# Designing a nanobody against ribosomal protein eL18

The target is the archaeal large ribosomal subunit protein eL18: MTKRTGPTNESTKQIIVSLYHASEKNKVKLWRDIAERLQKSSRIIPSVNLSKIEKYAKNETETIIIPGKLLGDGLITKKITVSSLKASKAAIKKLTACGGKYITLEELIKTNPKGKTTRIMA

The starting nanobody, numbered sequentially and not by an antibody scheme, is: QVQLQESGGGLVQPGGSLRLSCAASGSIDSLYYVGWYRQAPGKQREPVAISLGGDDIKYAEPVKGRFTISRDNAQNKVYLQMNSLKPEDTAVYYCWLRNIPTRRESWGQGTQVTVSS

In silico complex, binder last:
């Protein structure tokens, strides 16, 4: 039974291709690292809750990149930019309510192609 | 391994058009770069049109505006539309794939394009 707002596998493949392309175009290993992690985790993608971000984020200037899904459990009080493959609606609401920002991986590539001031959290 | 077979080459007058086709033996998904190279007599094989994914397509300077690469995902085919052909376009044209994660390349056997002077 196909339930669709669009093909999930195709959307994930397109993001992975975009990451590989960005890595080669900008000579930035970060994007290839993320792409590889997403490919290897295709059966079970990693999840990171807001509580882990709150605990381990070192400052509010770094963008946290999750090669998987952002989930909304826990408290977030730091004003942090987070980018991920997927995010729950609850996570996005909590993050933005405290002044943080959620952006997609494609948006991150466009606005920060060199990957400066970023950290992978898995 | 993906095997490639080109078709559509031939003899054409200057100013004419040809459409090259490349059929892949297996599914080509978005994890492949695709393209066309050519080799004229006595010269090194050179890239003509490379699709790097998304909207990023690179054309060799001599063919910009005249050649268009395209792809049919449903049929696992890659095309090269060649317009306003010139004698200097005479070459064997090769279909090319590169698997993005592994960087492994596949090449077709080539198809001859001859533009009469």
């Amino acid at each position: 039974m196909t339930k669709r707002t669009g093909p999930t596998n195709e959307s994930t493949k397109q993001i992975i291709v975009s990451l590989y392309h960005a890595s080669e175009k900008n000579k930035v290993k970060l994007w290839r690292d993320i792409a590889e992690r997403l490919q290897k985790s295709s059966r079970i993608i990693p999840s990171v809750n807001l509580s882990k971000i709150e605990k381990y984020a070192k400052n509010e200037t770094e963008t946290i990149i999750i090669p998987g899904k952002l989930l909304g459990d826990g408290l977030i009080t730091k004003k942090i930019t987070v980018s991920s493959l997927k995010a729950s609606k609850a996570a996005i609401k909590k993050l933005t309510a405290c002044g943080g920002k959620y952006i997609t991986l494609e948006e991150l590539i466009k606005t920060n192609p060199k990957g400066k001031t970023t950290r992978i959290m898995a | 391994q993906v095997q490639l077979q080109e078709s559509g080459g031939g003899l054409v007058q200057p100013g004419g058009s040809l459409r090259l086709s490349c059929a892949a033996s297996g599914s080509i998904d978005s994890l492949y770069y695709v393209g066309w190279y050519r080799q004229a007599p006595g010269k090194q094989r050179e890239p003509v049109a490379i699709s790097l994914g998304g909207d990023d397509i690179k054309y060799a300077e001599p063919v910009k505006g005249r050649f268009t690469i395209s792809r049919d995902n449903a049929q696992n085919k890659v095309y090269l539309q060649m317009n306003s052909l010139k004698p200097e376009d005479t070459a064997v044209y090769y279909c090319w794939l590169r698997n993005i994660p592994t960087r492994r390349e596949s090449w077709g056997q080539g198809t001859q394009v001859t533009v009469s002077s």

All structures and binding outcomes here are computed predictions, not laboratory measurements.

## The CDR1 and CDR3 loops

Trial 1 combines S30L in the binder's CDR1 loop with R98M and I100W in CDR3. Taken together, these mutations appear to disfavor binding in the prediction. Neither the starting design nor this variant can be placed reliably on the target, so there are no contacts to explain why the more hydrophobic side chains fare worse. The starting design remains the baseline, the best design so far and the one on which the next trial builds.

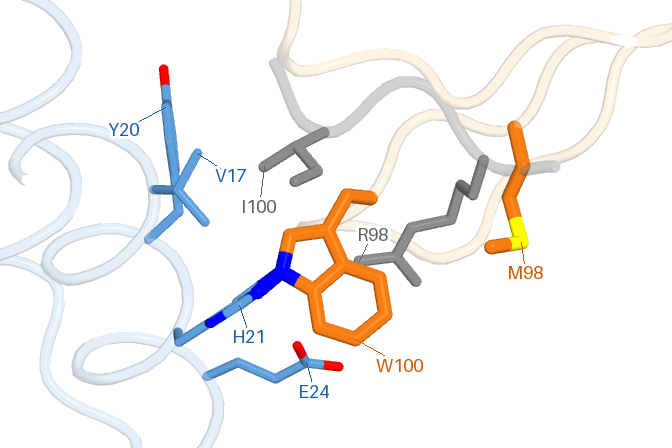
I100W and R98M near target V17, Y20, H21 and E24, with old side chains gray, new ones orange and target residues blue. Each close-up shows one of several predicted models, with close polar atoms joined by dashes; the discussion ignores those that don't recur across predictions.

Trial 2 makes only R98Y, exchanging a positive charge in CDR3 for an aromatic ring with a hydroxyl. There is reason to expect that it makes binding weaker. The binder's placement is still uncertain, which leaves the result without a structural explanation, and R98 stays.

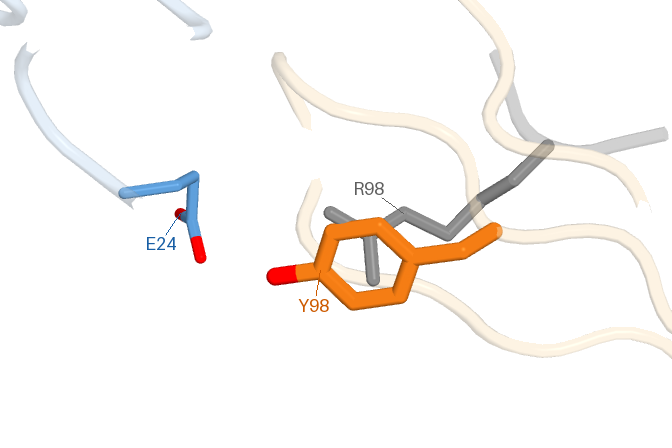
R98Y beside target E24.

Trial 3 tries I100L, also in CDR3. Its predicted consequence for complex formation is a gain. The nanobody now takes a definite position, in which L100 rests against target Y20 and its backbone forms a hydrogen bond with target R32. Leucine and isoleucine have the same atoms but branch at different points, so the benefit probably comes from shape, either in meeting the tyrosine ring or in letting the loop settle. I100L enters the baseline.

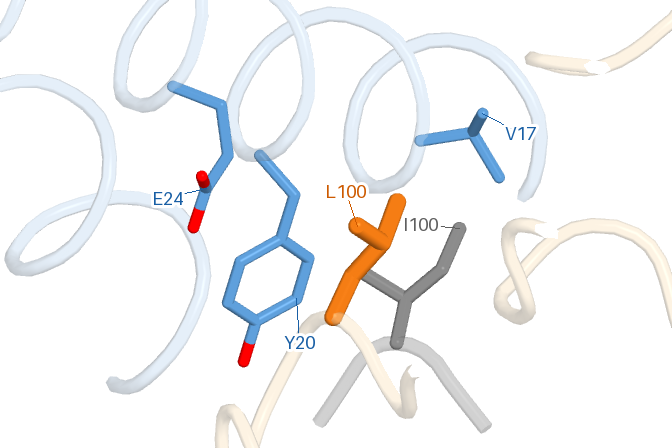
I100L with target V17, Y20 and E24.

## The loops along the target's helical face

Trial 4 pairs L31F in CDR1 with D56E in CDR2. Here the mutations raise predicted binding. L31 lies against target V17 and Y20, and the larger phenylalanine extends that contact to target K13 and I16. Where D56 only grazes target H21, glutamate, longer by one carbon, hydrogen-bonds to it and forms a salt bridge with target K25. Binder D29 also gains a salt bridge to target K13. Better reach at either position could explain the gain, and both mutations are carried forward.

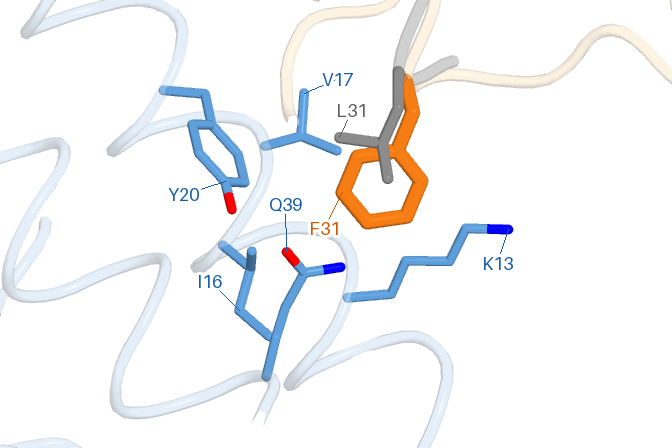
L31F with target K13, I16, V17, Y20 and Q39.

Trial 5 makes F31V, yielding a binder expected to grip the target less firmly than the baseline. Valine still meets target I16, V17 and Y20 but no longer reaches K13. Elsewhere, binder Y33 gains packing against target H21, while binder R103 loses its packing against target R32. The small, branched side chain probably covers this patch less fully than a ring does, and F31 is kept.

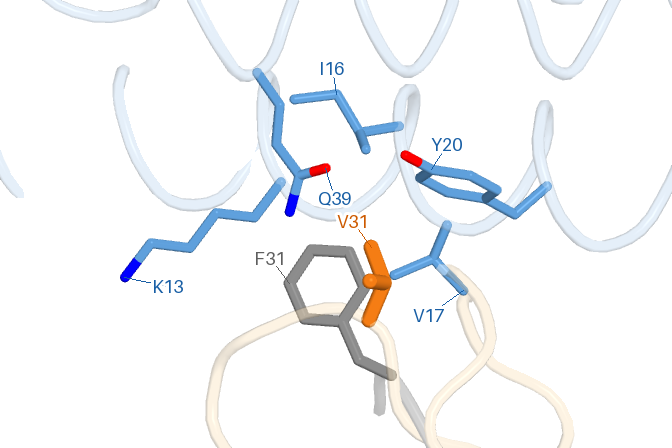
F31V with target K13, I16, V17, Y20 and Q39.

Trial 6 removes a hydroxyl from CDR1 with Y33F. Taken on its own, this mutation appears to disfavor modelled binding strongly. In the baseline, Y33 hydrogen-bonds to target H21 and lies against target E24; with phenylalanine, the binder has no dependable placement. Since the ring is preserved, the hydroxyl and its bond to the histidine are the likely missing ingredients. A substitution that looks conservative can still remove the group that matters most. Y33 stays.

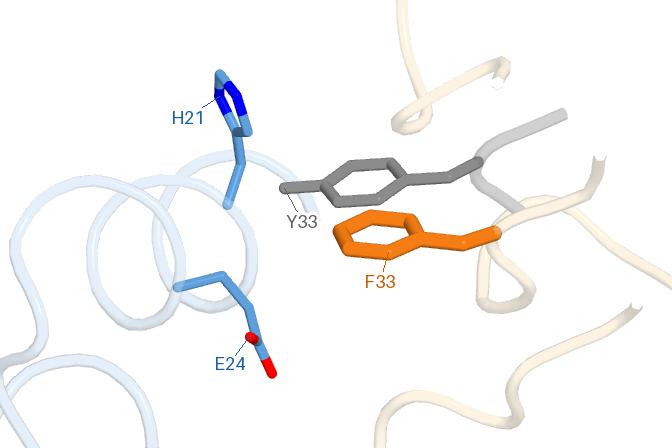
Y33F beside target H21 and E24.

Trial 7 returns to CDR3 with L100F. There is reason to expect that it makes binding much weaker. Leucine's contact with target Y20 and its backbone bond to target R32 give way to an uncertain complex. Phenylalanine might seem a natural partner for a tyrosine, but both it and isoleucine fare worse than leucine, suggesting that this site needs a particular shape as well as a nonpolar surface. L100 is retained.

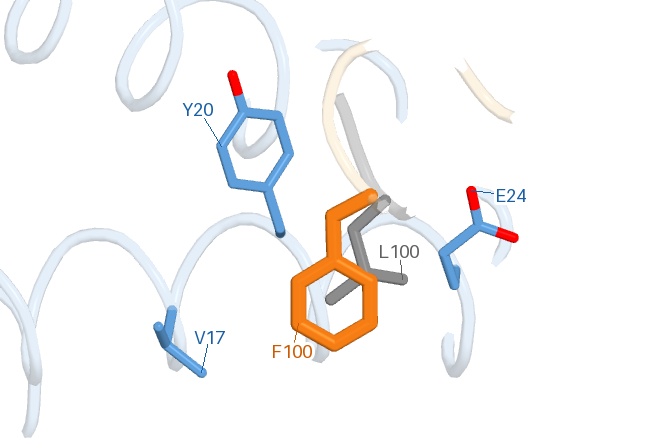
L100F with target V17, Y20 and E24.

Trial 8 replaces two small polar residues, with S30V in CDR1 and T102I in CDR3. The predicted consequence for complex formation is a large loss. S30 only brushes target K13 and V17, whereas valine sits against V17; position 102 skims target R32 both before and after. Meanwhile, the salt bridge from binder D29 to target K13 disappears. That loss may outweigh the added packing, although neither mutation can be blamed alone. Both are dropped.

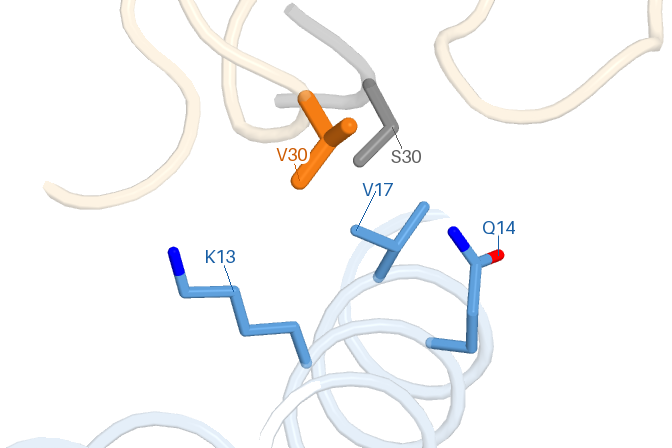
S30V with target K13, Q14 and V17.

Trial 9 shortens a CDR2 side chain with L52A. Here the mutation keeps predicted binding about steady. Leucine leans on target H21, while alanine scarcely reaches it. The leucine contact therefore seems to contribute little, a reminder that touching the target does not make a residue important. With no clear gain, the baseline keeps L52.

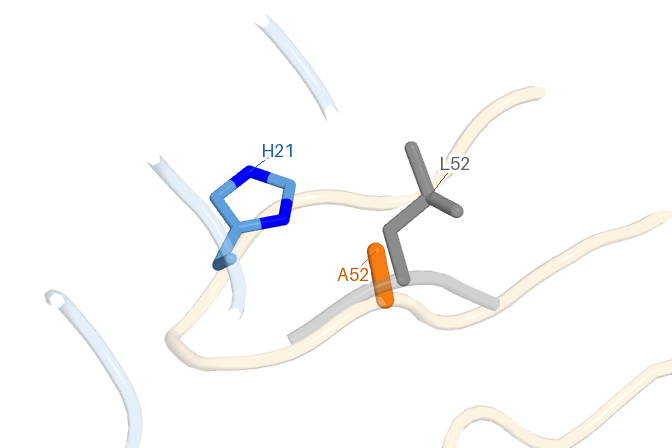
L52A beside target H21.

Trial 10 tries F31I in CDR1, giving a binder modelled to hold the target less firmly than the baseline. Of the target patch formed by K13, I16, V17 and Y20, isoleucine keeps only V17. As with valine, hydrophobicity alone apparently cannot replace the span of the aromatic ring, so F31 remains.

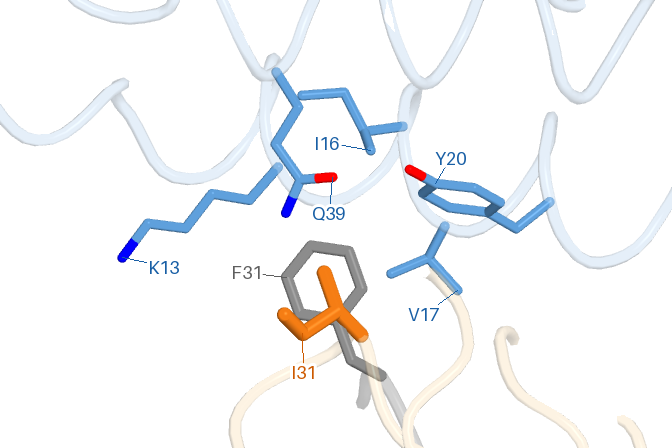
F31I with target K13, I16, V17, Y20 and Q39.

Trial 11 combines F31L, L52I and E56D. As a group, they appear to disfavor binding in the model. Leucine at binder position 31 retains only target Y20, and I52 meets target H21 as L52 does. The shorter D56 gives up the hydrogen bond to target H21 and the salt bridge to target K25, and binder D29 loses its bridge to target K13. This largely reverses trial 4, again without separating the effects of positions 31 and 56. The baseline is unchanged.

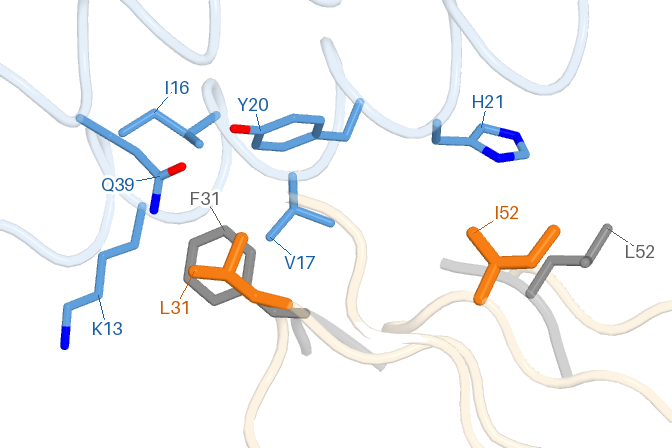
F31L and L52I with target K13, I16, V17, Y20, H21 and Q39.

## CDR2 and CDR3 around target H21, E24 and R32

Trial 12 makes R103S in CDR3. There is reason to expect that this weakens binding. R103 brings its positive charge close to target R32, but also packs against that residue. Serine removes the like-charge pairing and forms a hydrogen bond to R32, which on paper looks attractive. The contacts do not readily explain the result, though arginine's broad contact surface may be worth more than the repulsion costs. R103 stays.

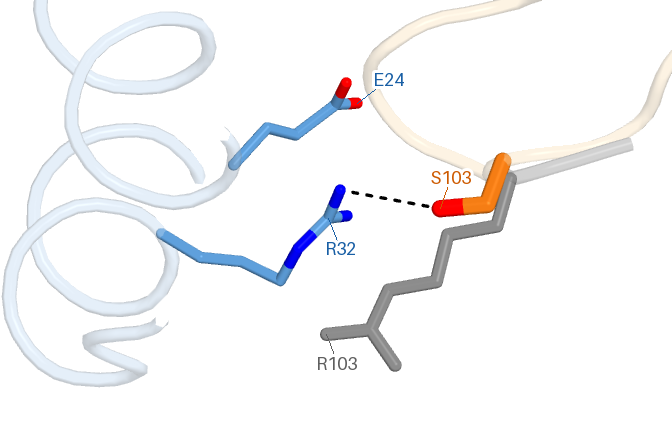
R103S with target E24 and R32.

Trial 13 adds a side chain to CDR2 with G53V. The computed consequence for complex formation is a gain. Glycine makes only glancing contact with target H21, whereas valine nestles against both V17 and H21 of the target. Binder Y33 also gains packing against that histidine. Valine plausibly fills a gap beside the helix, and it may also restrain a flexible loop. G53V joins the baseline.

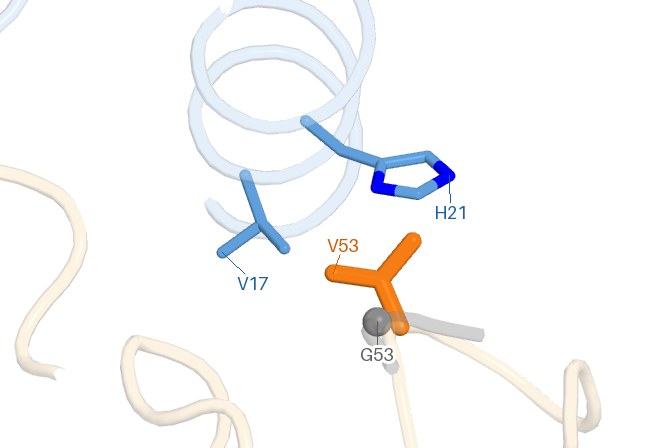
G53V with target V17 and H21.

Trial 14 brings together L52Y in CDR2 with R98Y and T102S in CDR3. Here the combination raises predicted binding. Y52 lies against target H21, as the leucine does. R98's salt bridge to target E24 is replaced by a tyrosine that both hydrogen-bonds to E24 and packs against it. S102 lightly touches target R32, where T102 has no consistent contact.

All three mutations are carried forward, and none can be credited individually. R98Y alone fares worse in trial 2, so its effect may depend on an already settled interface, or its companions may supply the gain.

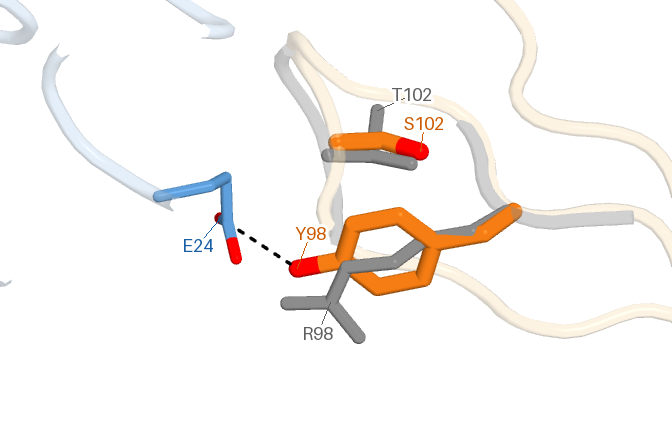
R98Y and T102S, shown with target E24.

Trial 15 makes S102N, yielding a binder predicted to grip the target about as firmly as the baseline. Serine's faint contact with target R32 goes, and asparagine finds no lasting partner. This position seems peripheral enough to accept either small polar residue. The baseline keeps S102.

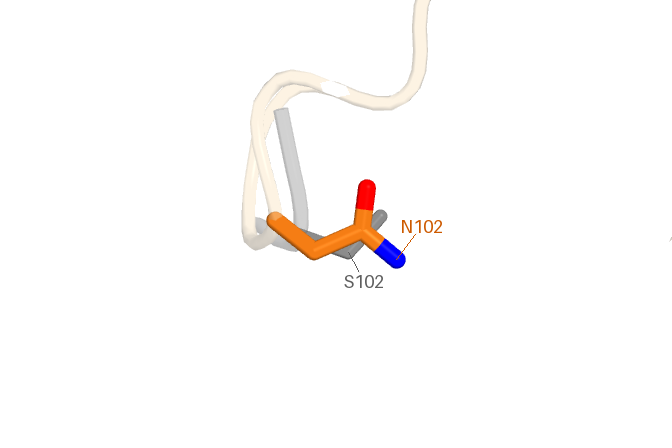
S102N, with no target residue close enough to be drawn.

## The surface around target K13, V17 and Y20

Trial 16 introduces D29L and S30E in CDR1 and P101D in CDR3. Taken together, they appear to disfavor predicted binding strongly. In the baseline, D29 pairs with target K13, S30 grazes target K13 and V17, and P101 rests on target Y20 while its backbone bonds to target R32. The variant cannot be positioned with any certainty. Leucine cannot form the salt bridge, and aspartate puts a charge where a rigid nonpolar ring fits, but the individual costs are unknown. None of the mutations is kept.

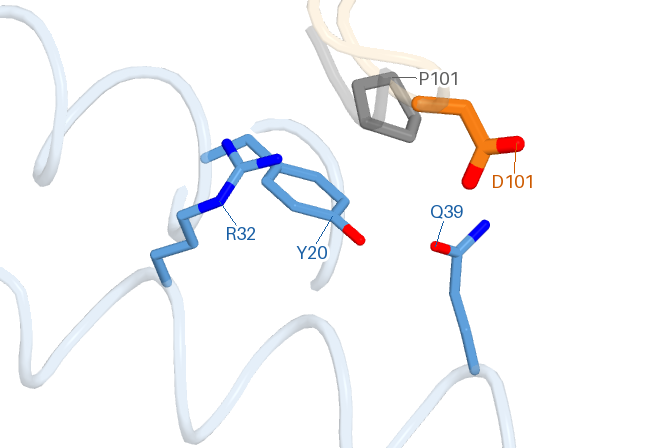
P101D with target Y20, R32 and Q39, the variant overlaid on the baseline's pose.

Trial 17 tests L100P. There is reason to expect that it makes binding far weaker. The arrangement in which L100 meets target Y20 and bonds through its backbone to target R32 is no longer reliably predicted. Proline has less reach than leucine and restricts the backbone, here directly beside binder P101, so it may reshape this stretch of CDR3. L100 stays.

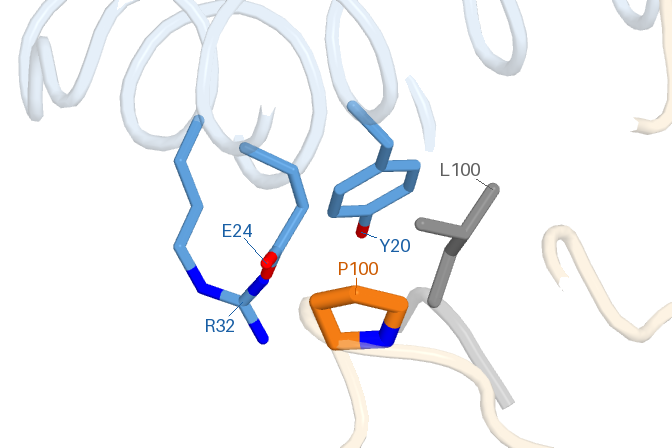
L100P with target Y20, E24 and R32, the variant overlaid on the baseline's pose.

Trial 18 places glutamine at three positions with D29Q, Y33Q and V53Q. The predicted consequence for complex formation is a large loss. The mutations remove the charge that pairs with target K13, the tyrosine that bonds to and rests on target H21, and the valine that meets target V17 and H21. No trustworthy placement remains. Flexible, neutral glutamine probably imitates these roles poorly, although the trial cannot show which loss matters most. The baseline stands.

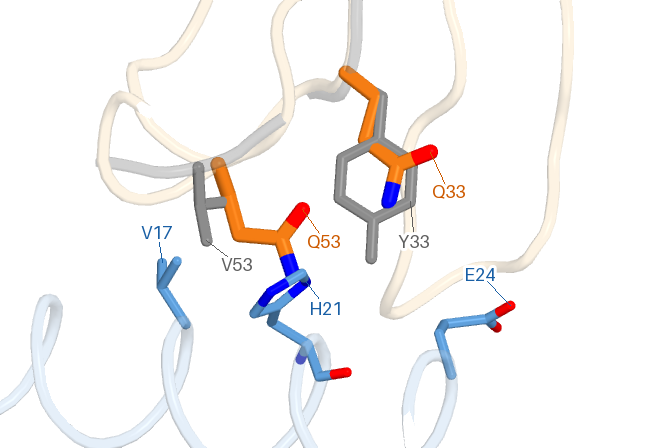
V53Q and Y33Q with target V17, H21 and E24, the variant overlaid on the baseline's pose.

Trial 19 removes a CDR1 side chain entirely with F31G. Here the mutation sharply lowers predicted binding. Packing across target K13, I16, V17 and Y20 dwindles to a slight touch on V17, and the binder shifts on the target. The ring may therefore help set the binder's position as well as cover the patch, and glycine's flexibility could add to the loss. F31 is retained.

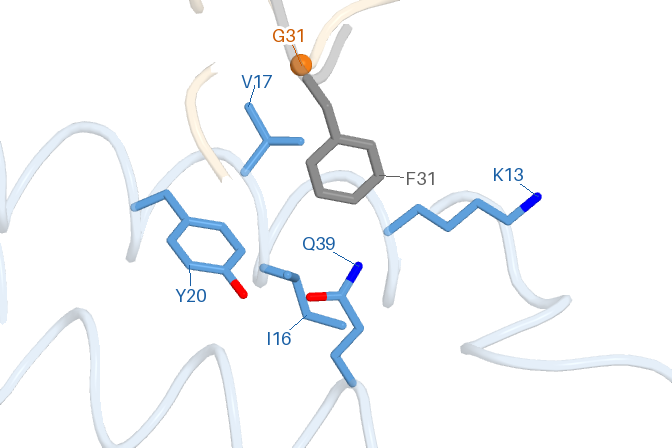
F31G with target K13, I16, V17, Y20 and Q39.

## The whole interface

The best design overall is the one from trial 14, carrying L31F, L52Y, G53V, D56E, R98Y, I100L and T102S. It is predicted to bind far better than the starting nanobody, and its interface is modelled with confidence.

Its sequence is: QVQLQESGGGLVQPGGSLRLSCAASGSIDSFYYVGWYRQAPGKQREPVAISYVGDEIKYAEPVKGRFTISRDNAQNKVYLQMNSLKPEDTAVYYCWLYNLPSRRESWGQGTQVTVSS

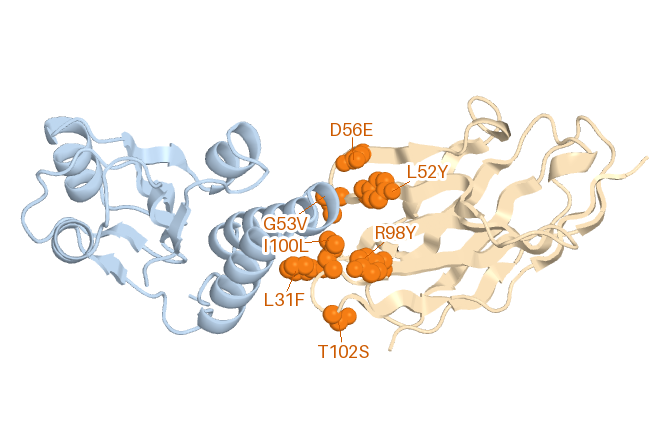
The final complex, with the target pale blue, the binder pale orange and side chains that differ from the start as orange spheres.

The predictions favor a binder that covers the target's helical face around V17, Y20 and H21 with well-fitted side chains. At binder position 31, phenylalanine does better than the smaller residues tested alone. Position 100 favors leucine against target Y20, with P101 beside it and both backbones bonded to target R32. Valine is preferred to glycine at position 53, next to target V17 and H21.

Around this packing, the predictions favor specific polar partners, most clearly a tyrosine at position 33 to hydrogen-bond with target H21. Binder D29 pairing with target K13, E56 reaching target H21 and Y98 meeting target E24 also belong to the favored design, though their support comes from combined mutations. E56's earlier salt bridge to target K25 is absent from the final model. Arginine is preferred to serine at position 103 despite the nearby target R32, while positions 52 and 102 allow some variation.

The changes to avoid, according to the predictions, are shrinking binder F31, removing the hydroxyl of Y33, and replacing L100 with isoleucine, phenylalanine or proline. Combinations that break the salt bridge from binder D29 to target K13 are also consistently disfavored, even when they add hydrophobic contact.